Designing a helical minibinder against a secreted actinomycete protein

A tryptophan on a short helix is the most distinctive residue of this site, offering both a broad aromatic face and a hydrogen-bonding NH. It belongs to the target, a secreted protein from Actinomycetes, and the binder is a 66-residue design with two helices. Every structure and binding effect described here is a computational prediction rather than a measurement.

Target: MRKLGTLVTSLGLLALGAAFPSTAQAAPQQGYYCDQTWSQTGRDGYVRAWSGFDCTGTLLGAAYDNDLSWGDQGGAFQNRDAYEVKSVMNNGYVGGRDVVAFYEIHNSGASYVCLSPYELYADDITDNHFTSGAPVNHIAFHRWMTAADCAGNSWLT

Starting binder: MKSLSSEERKKIENILELVAHELFRRFRKIFPPDFDDHKRRRKREKFLEKLVDFLKKELRKALRKA

The predicted pose of the binder on its target:
């Protein structure tokens, strides 16, 4: 009875789209578990991260505020979270600083990737790139910002 | 139908956001942008933002009148 049977929206739209190559119908659709999580949480003001793809595995944390170091002790994200993360969700309220920027390098604002509150989540961050061009295979810290502040050319999808 | 709980309304709004997002993801993949620049991406996200806001506003109006 878990959450698999209640979300019709992601299955019908995603699996039948002309843009997808043929796929086996037995496999869950891309974003299936993230959709289930969104349907239950919606916008509650947090950014969340998971150790598995598609919002699965261990919930590494949920942050209401900025977390300026995912790798140190303390804060909503800590220890190995910087290197374990595979998927993220922006459950932020719309308005103001509602975009989450995820940063590549500790104490550096030069390289980041942004997650829009209308994209909802990235089910696989590792096929995305920071503004530096590096693959998103770790997150050093995050900040909430406006869409205008994310004027770079890298957005999570 | 005035008796939807706040929890039920929240769940419906969450589903509307999923529907709008999935619709736009599908259209983006079917009709990929020929111009993959910053301004076109922001225009598409602005449009999605307005679409979601409109759908939520109309839903809230309909629930309030019921």
């Amino acid at each position: 009875m878990r959450k698999l049977g209640t979300l019709v929206t992601s299955l019908g739209l995603l699996a039948l789209g002309a843009a997808f190559p043929s796929t086996a119908q037995a496999a869950p659709q891309q974003g299936y578990y993230c959709d289930q999580t969104w349907s239950q949480t919606g916008r509650d003001g947090y950014v969340r991260a998971w150790s598995g793809f598609d919002c699965t595995g261990t919930l590494l944390g949920a942050a209401y505020d900025n977390d300026l170091s995912w790798g140190d002790q303390g804060g909503a994200f800590q220890n190995r979270d910087a290197y374990e993360v595979k998927s993220v969700m922006n459950n932020g309220y719309v308005g103001g600083r509602d975009v989450v920027a995820f940063y590549e390098i500790h104490n550096s604002g030069a390289s980041y990737v942004c997650l829009s509150p209308y994209e909802l989540y990235a089910d696989d961050i590792t096929d995305n790139h920071f503004t530096s061009g590096a693959p998103v295979n770790h997150i050093a810290f995050h900040r909430w910002m406006t869409a205008a502040d994310c004027a770079g050319n890298s957005w999570l999808t | 139908m005035k008796s939807l709980s706040s929890e039920e309304r929240k769940k419906i709004e969450n589903i509307l956001e999923l529907v709008a997002h999935e619709l736009f993801r599908r259209f983006r993949k079917i009709f990929p942008p020929d111009f993959d620049d910053h301004k076109r991406r922001r225009k598409r996200e602005k449009f999605l933002e307005k679409l979601v806001d409109f759908l939520k506003k109309e839903l809230r109006k309909a629930l309030r009148k019921a």

Mutations are always in the binder, and each mutant is built on the current lead. That is initially the starting design, which has no reliable bound pose.

When Leu18→Ala and Leu23→Arg are modeled, the complex is destabilized. Both remove bulky hydrophobic groups from helix 1, but with neither design docking convincingly, no contacts explain the drop.

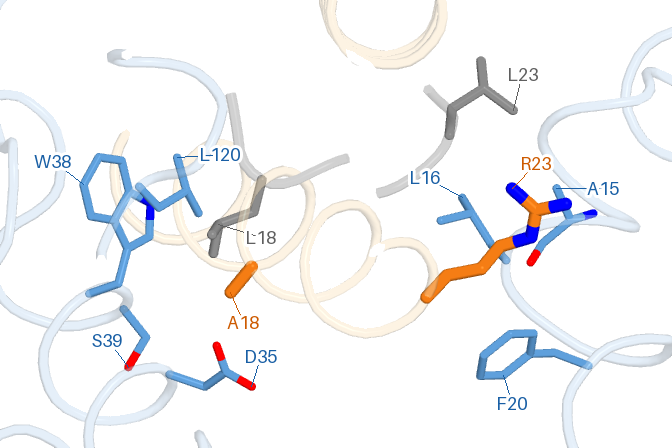
Leu18→Ala and Leu23→Arg near target Asp35, Trp38 and Leu120, with old side chains gray, new ones orange and target residues blue. The close-ups each come from a single predicted structure, whose polar contacts are dashed; the text goes by what most predictions agree on, which may be fewer bonds.

Next to the starting design, the Glu22→Val, Arg25→Phe, Leu48→Val mutant is predicted to bind about equally well. Trading two helix 1 charges for hydrophobic groups still gives no dependable pose, so the lead stays.

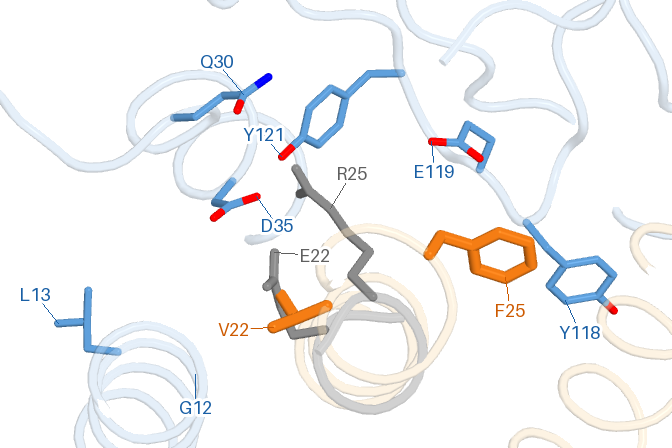
Arg25→Phe and Glu22→Val with target Asp35, Glu119 and Tyr121.

What Ile15→Gln and Glu17→Asp do to predicted binding is strengthen it greatly. A defined pose appears, with Gln15 hydrogen-bonding to target Ser39. Asp17 hydrogen-bonds to target Trp38, rests against it and Leu120, and forms a salt bridge with Arg43. Glutamine supplies a polar group that isoleucine lacks, and the shorter acid may fit better, though their contributions cannot be separated. This becomes the current lead.

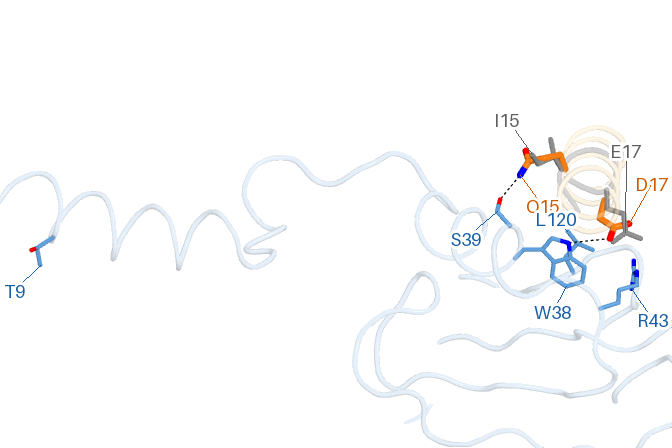
Glu17→Asp and Ile15→Gln with target Trp38, Ser39, Arg43 and Leu120.

With Asn14→Gly, Asp17→Ala and Arg28→Met, the modeled complex is severely destabilized and the pose is lost. Asn14 had hydrogen-bonded to the backbone of target Trp38 and Ser39, and Arg28 had paired with target Glu119. The replacements cannot make those side-chain bonds, or the ones Asp17 made, which probably explains the collapse.

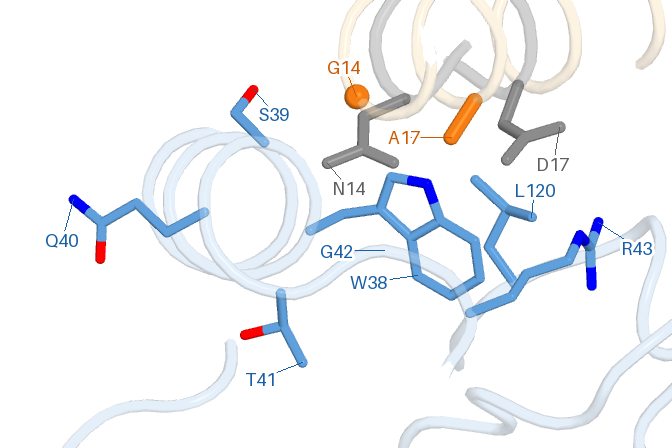
Asn14→Gly and Asp17→Ala overlaid on the lead's pose, near target Trp38, Ser39 and Arg43.

Against the current lead, Gln15→Leu, His21→Tyr and Asp53→Pro give far weaker predicted binding, with no reliable pose. Leucine cannot keep the bond to target Ser39, and tyrosine may crowd the target's Glu119–Tyr121 stretch, where His21 sat. Proline removes a hydrogen bond to target Tyr118 and probably distorts helix 2.

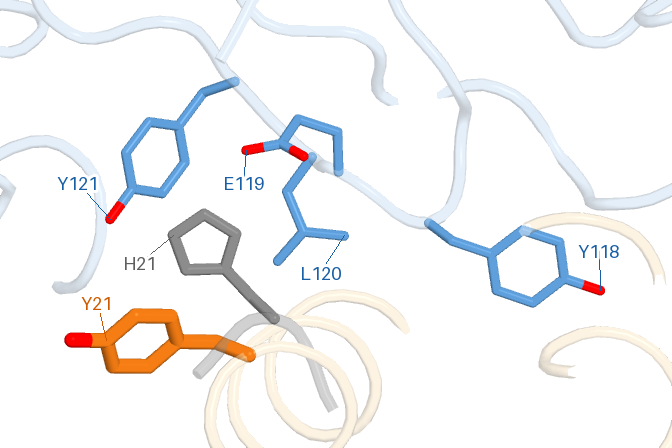
His21→Tyr overlaid on the lead's pose, beside target Tyr118 through Tyr121.

The effect of Leu18→Phe, Glu49→Phe and Val52→Thr is to weaken predicted binding. Phe18 keeps leucine's contacts with target Asp35 and Trp38 and adds Leu120, Phe49 reaches Pro117 as well as Tyr118, and Thr52 meets Tyr118. However, the pose shifts, and binder Lys10 and Asn14 lose backbone bonds to target Arg43 and Trp38. The extra packing may come at the expense of that polar anchoring.

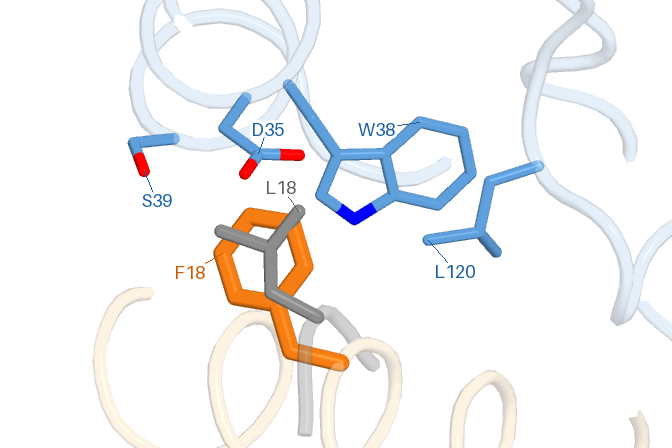
Leu18→Phe with target Asp35, Trp38, Ser39 and Leu120.

Modeling Asn14→Ile with Arg28→Ile strongly destabilizes the complex, leaving no clear pose. Isoleucine can neither hydrogen-bond to the target backbone as Asn14 did nor pair with target Glu119. Asp17 is intact here, so it evidently cannot hold the binder alone.

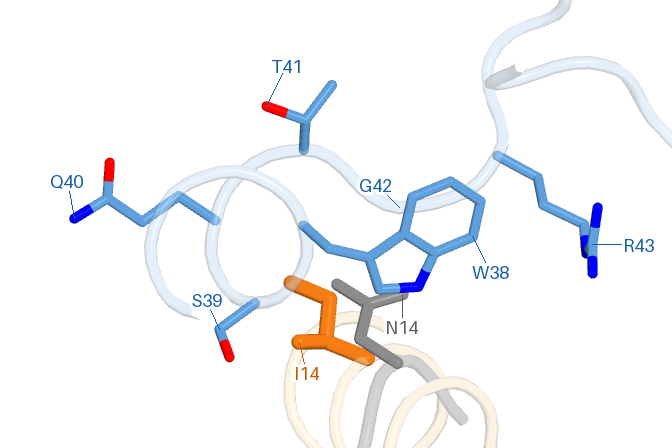
Asn14→Ile overlaid on the lead's pose, beside target Trp38 through Arg43.

Compared with the current lead, the Leu18→Lys, Arg42→Tyr, Asp53→Glu mutant is expected to bind far worse, and it does not dock reliably. Lysine puts a charge where leucine lay against target Trp38, and the longer Glu53 may misplace the bond to target Tyr118. Binder Arg42 only grazed the target, making it a less likely cause.

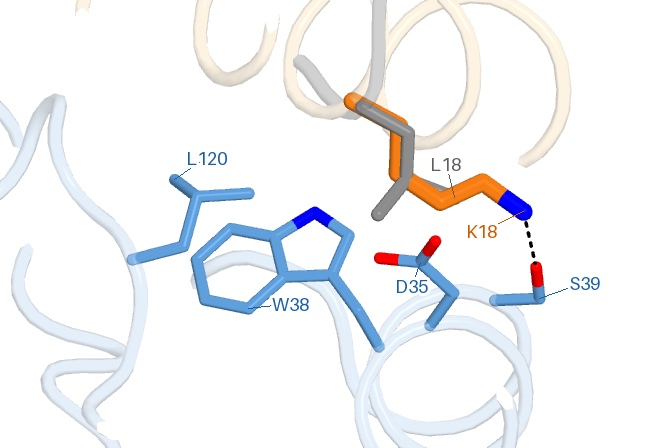
Leu18→Lys with target Asp35, Trp38 and Leu120.

Leu18→Phe, His21→Phe and Arg41→Met weaken predicted binding sharply, and the pose disappears. Phe18 allowed docking earlier and binder Arg41 was peripheral, so suspicion falls on Phe21. Its ring is larger than histidine's and cannot hydrogen-bond to target Glu119 or Tyr121.

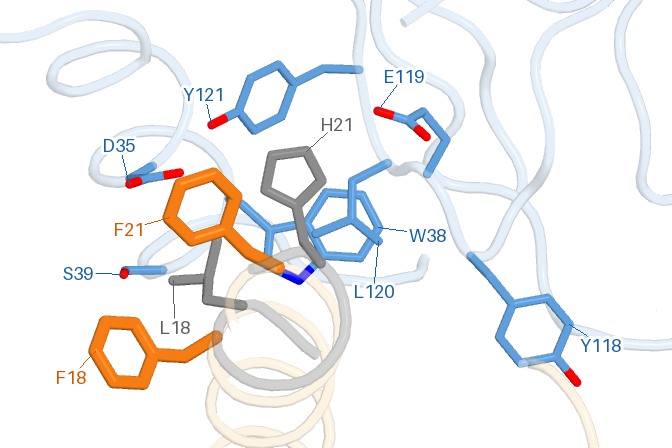
His21→Phe and Leu18→Phe overlaid on the lead's pose, with target Trp38, Glu119, Leu120 and Tyr121.

When Pro33→Gln, His38→Gln and Glu49→Met are modeled, the complex is less stable. Binder His38 lay against target Gly152 and hydrogen-bonded to Asn153, whereas glutamine only brushes that loop. Met49 still touches target Tyr118, but binder Asp53 loses its hold on that residue, and position 33 makes no steady contact either way. A looser helix 2 is a plausible cause.

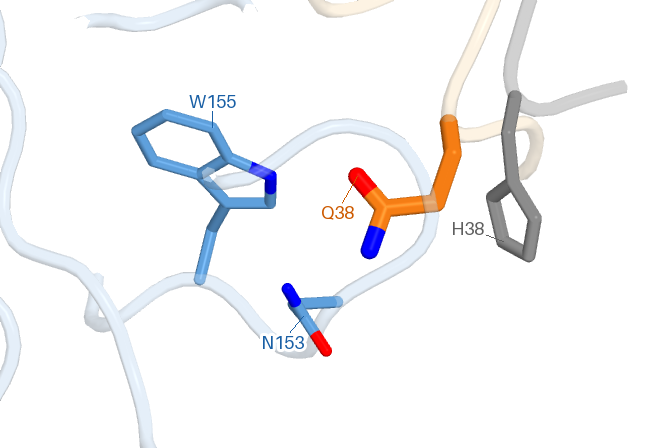
His38→Gln near target Asn153 and Trp155, with the old binder overlaid on the new pose.

Next to the current lead, the Gln15→Phe, His21→Glu, Glu49→Asp mutant has much poorer predicted binding and no settled pose. Phenylalanine gives up the bond to target Ser39, Glu21 brings a negative charge toward target Glu119, and the shorter Asp49 may fall short of target Tyr118. Any of these could contribute.

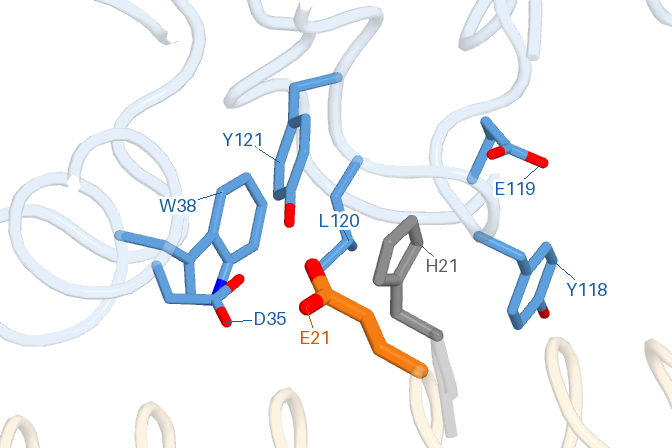
His21→Glu overlaid on the lead's pose, with target Glu119, Leu120 and Tyr121.

What His21→Met, Glu22→Arg and His38→Glu do to predicted binding is strengthen it. Met21 gives up histidine's hydrogen bonds but still nestles against target Glu119, Leu120 and Tyr121, suggesting that fit matters more here than polarity. Position 22, previously without steady contact, now forms a salt bridge with target Asp35, and binder Arg25 gains a bond to the Glu119 backbone. These gains apparently outweigh the lost contacts at binder position 38 and the lost bridge from Arg28 to target Glu119. All three mutations carry forward.

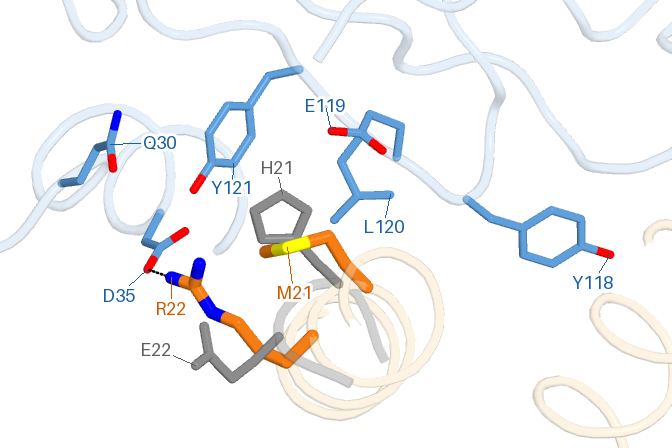
His21→Met and Glu22→Arg with target Asp35, Glu119, Leu120 and Tyr121.

With Val19→Ile, Phe24→Tyr and Arg28→Lys, the modeled complex is stabilized. Lys28 restores the salt bridge to target Glu119, a plausible source of the gain, where arginine had come to rest on target Trp155. Tyr24 keeps phenylalanine's contacts with target Tyr118 and Glu119 but not Ser116, and Ile19 makes no steady contact. Binder Arg22 also gains a hydrogen bond to target Tyr121. This is the new lead.

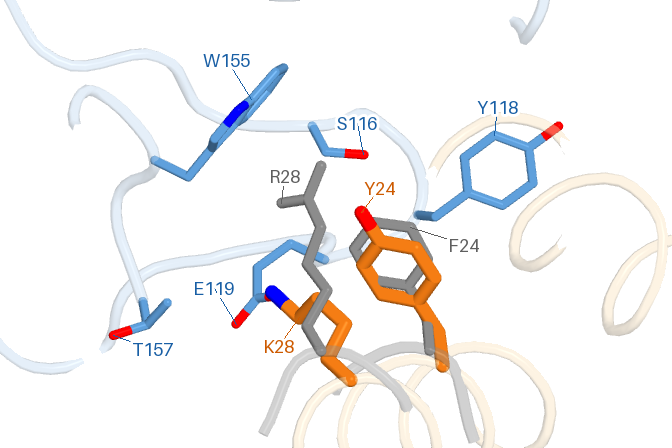
Phe24→Tyr and Arg28→Lys with target Ser116, Tyr118, Glu119 and Trp155.

Relative to that lead, the Lys11→Gln, Arg26→Gly, Leu48→Ile mutant is predicted to bind better. Gln11 hydrogen-bonds to the backbone of target Ser39, where lysine had no steady contact, and binder Tyr24 gains a bond to target Ser116, although Asn14 loses its bond to target Trp38. Positions 26 and 48 stay off the interface, so any role they play is indirect. All three are kept.

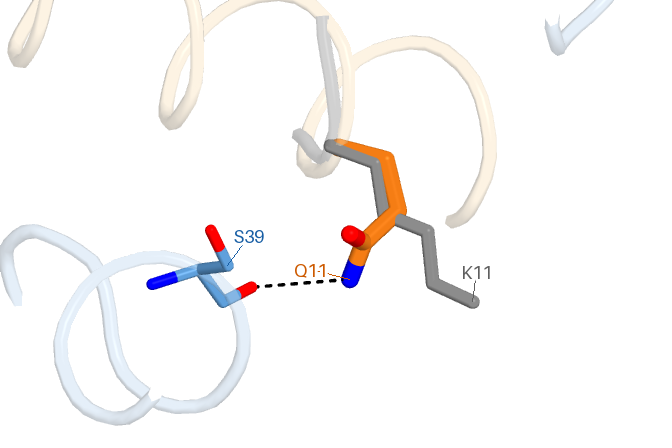
Lys11→Gln beside target Ser39, with the old binder overlaid on the new pose.

Arg9→Gln, Asp36→Phe and Asp53→Ala greatly weaken predicted binding. Of these binder residues only Asp53 had a steady contact, and alanine loses both its hydrogen bond and its packing with target Tyr118. The pose shifts, breaking the bonds from Asp17 to target Trp38 and from Tyr24 to target Ser116. Asp53 may therefore help position the whole binder.

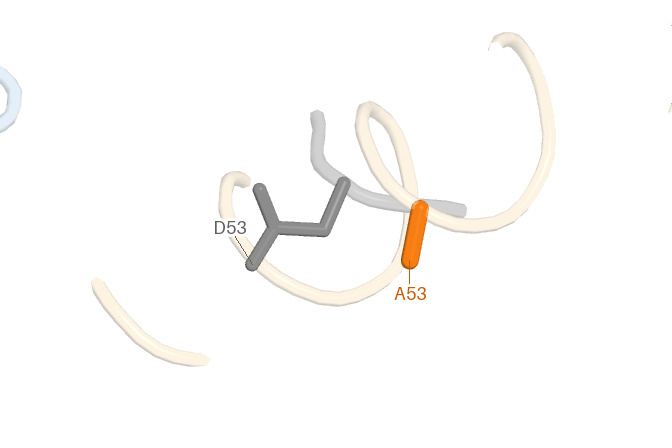
Asp53→Ala, with the old binder overlaid on the new pose and no target residue close enough to draw.

When Ser6→Glu, Leu16→Ile and Arg64→Glu are modeled, the complex is destabilized. None of these positions steadily touches the target, and binder Asn14 even regains its bond to target Trp38, so the contacts do not explain the result.

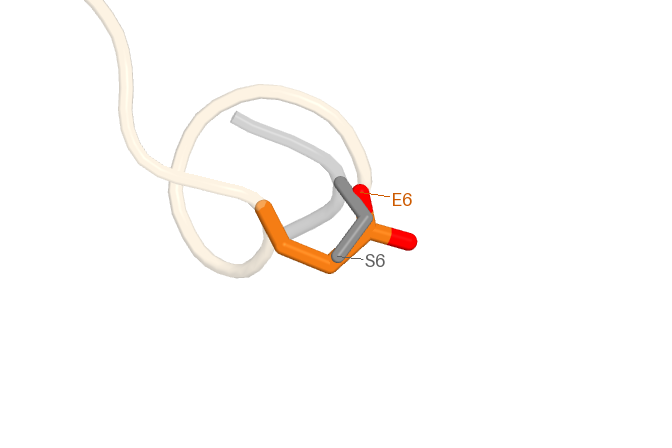
Ser6→Glu, with no target residue close enough to draw.

The best design overall is the lead that acquired Gln11, Gly26 and Ile48. It has a confidently modeled interface and is predicted to bind far better than the start.

Final binder: MKSLSSEERKQIENQLDLIAMRLYRGFKKIFPPDFDDEKRRRKREKFIEKLVDFLKKELRKALRKA

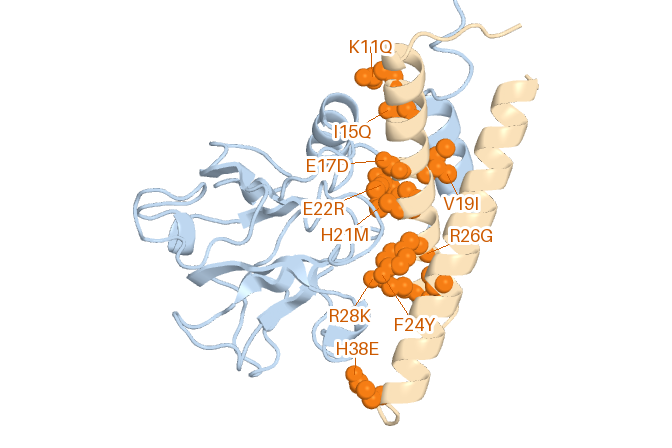
The final complex, with the target pale blue, the binder pale orange and side chains changed from the start as orange spheres.

The predictions favor a binder whose first helix spans two patches of the target, though mutations came in groups and each preference is an inference. Around target Trp38, Ser39 and Arg43, they favor amides at binder positions 11, 14 and 15, a short acid at 17 and leucine at 18. Along target Ser116–Tyr121, they favor flexible methionine at 21 and tyrosine at 24. Positive side chains at 22, 25 and 28 complement target Asp35 and Glu119. Helix 2 adds support, with Glu49 and especially Asp53 against target Tyr118, and binder Glu38 and Arg41 at target Gly152.

The changes to avoid are those seen in mutants with poorer predicted binding: nonpolar replacements at 14, 15, 17 or 28, lysine or phenylalanine at 18, a large aromatic or an acid at 21, and the loss of Asp53.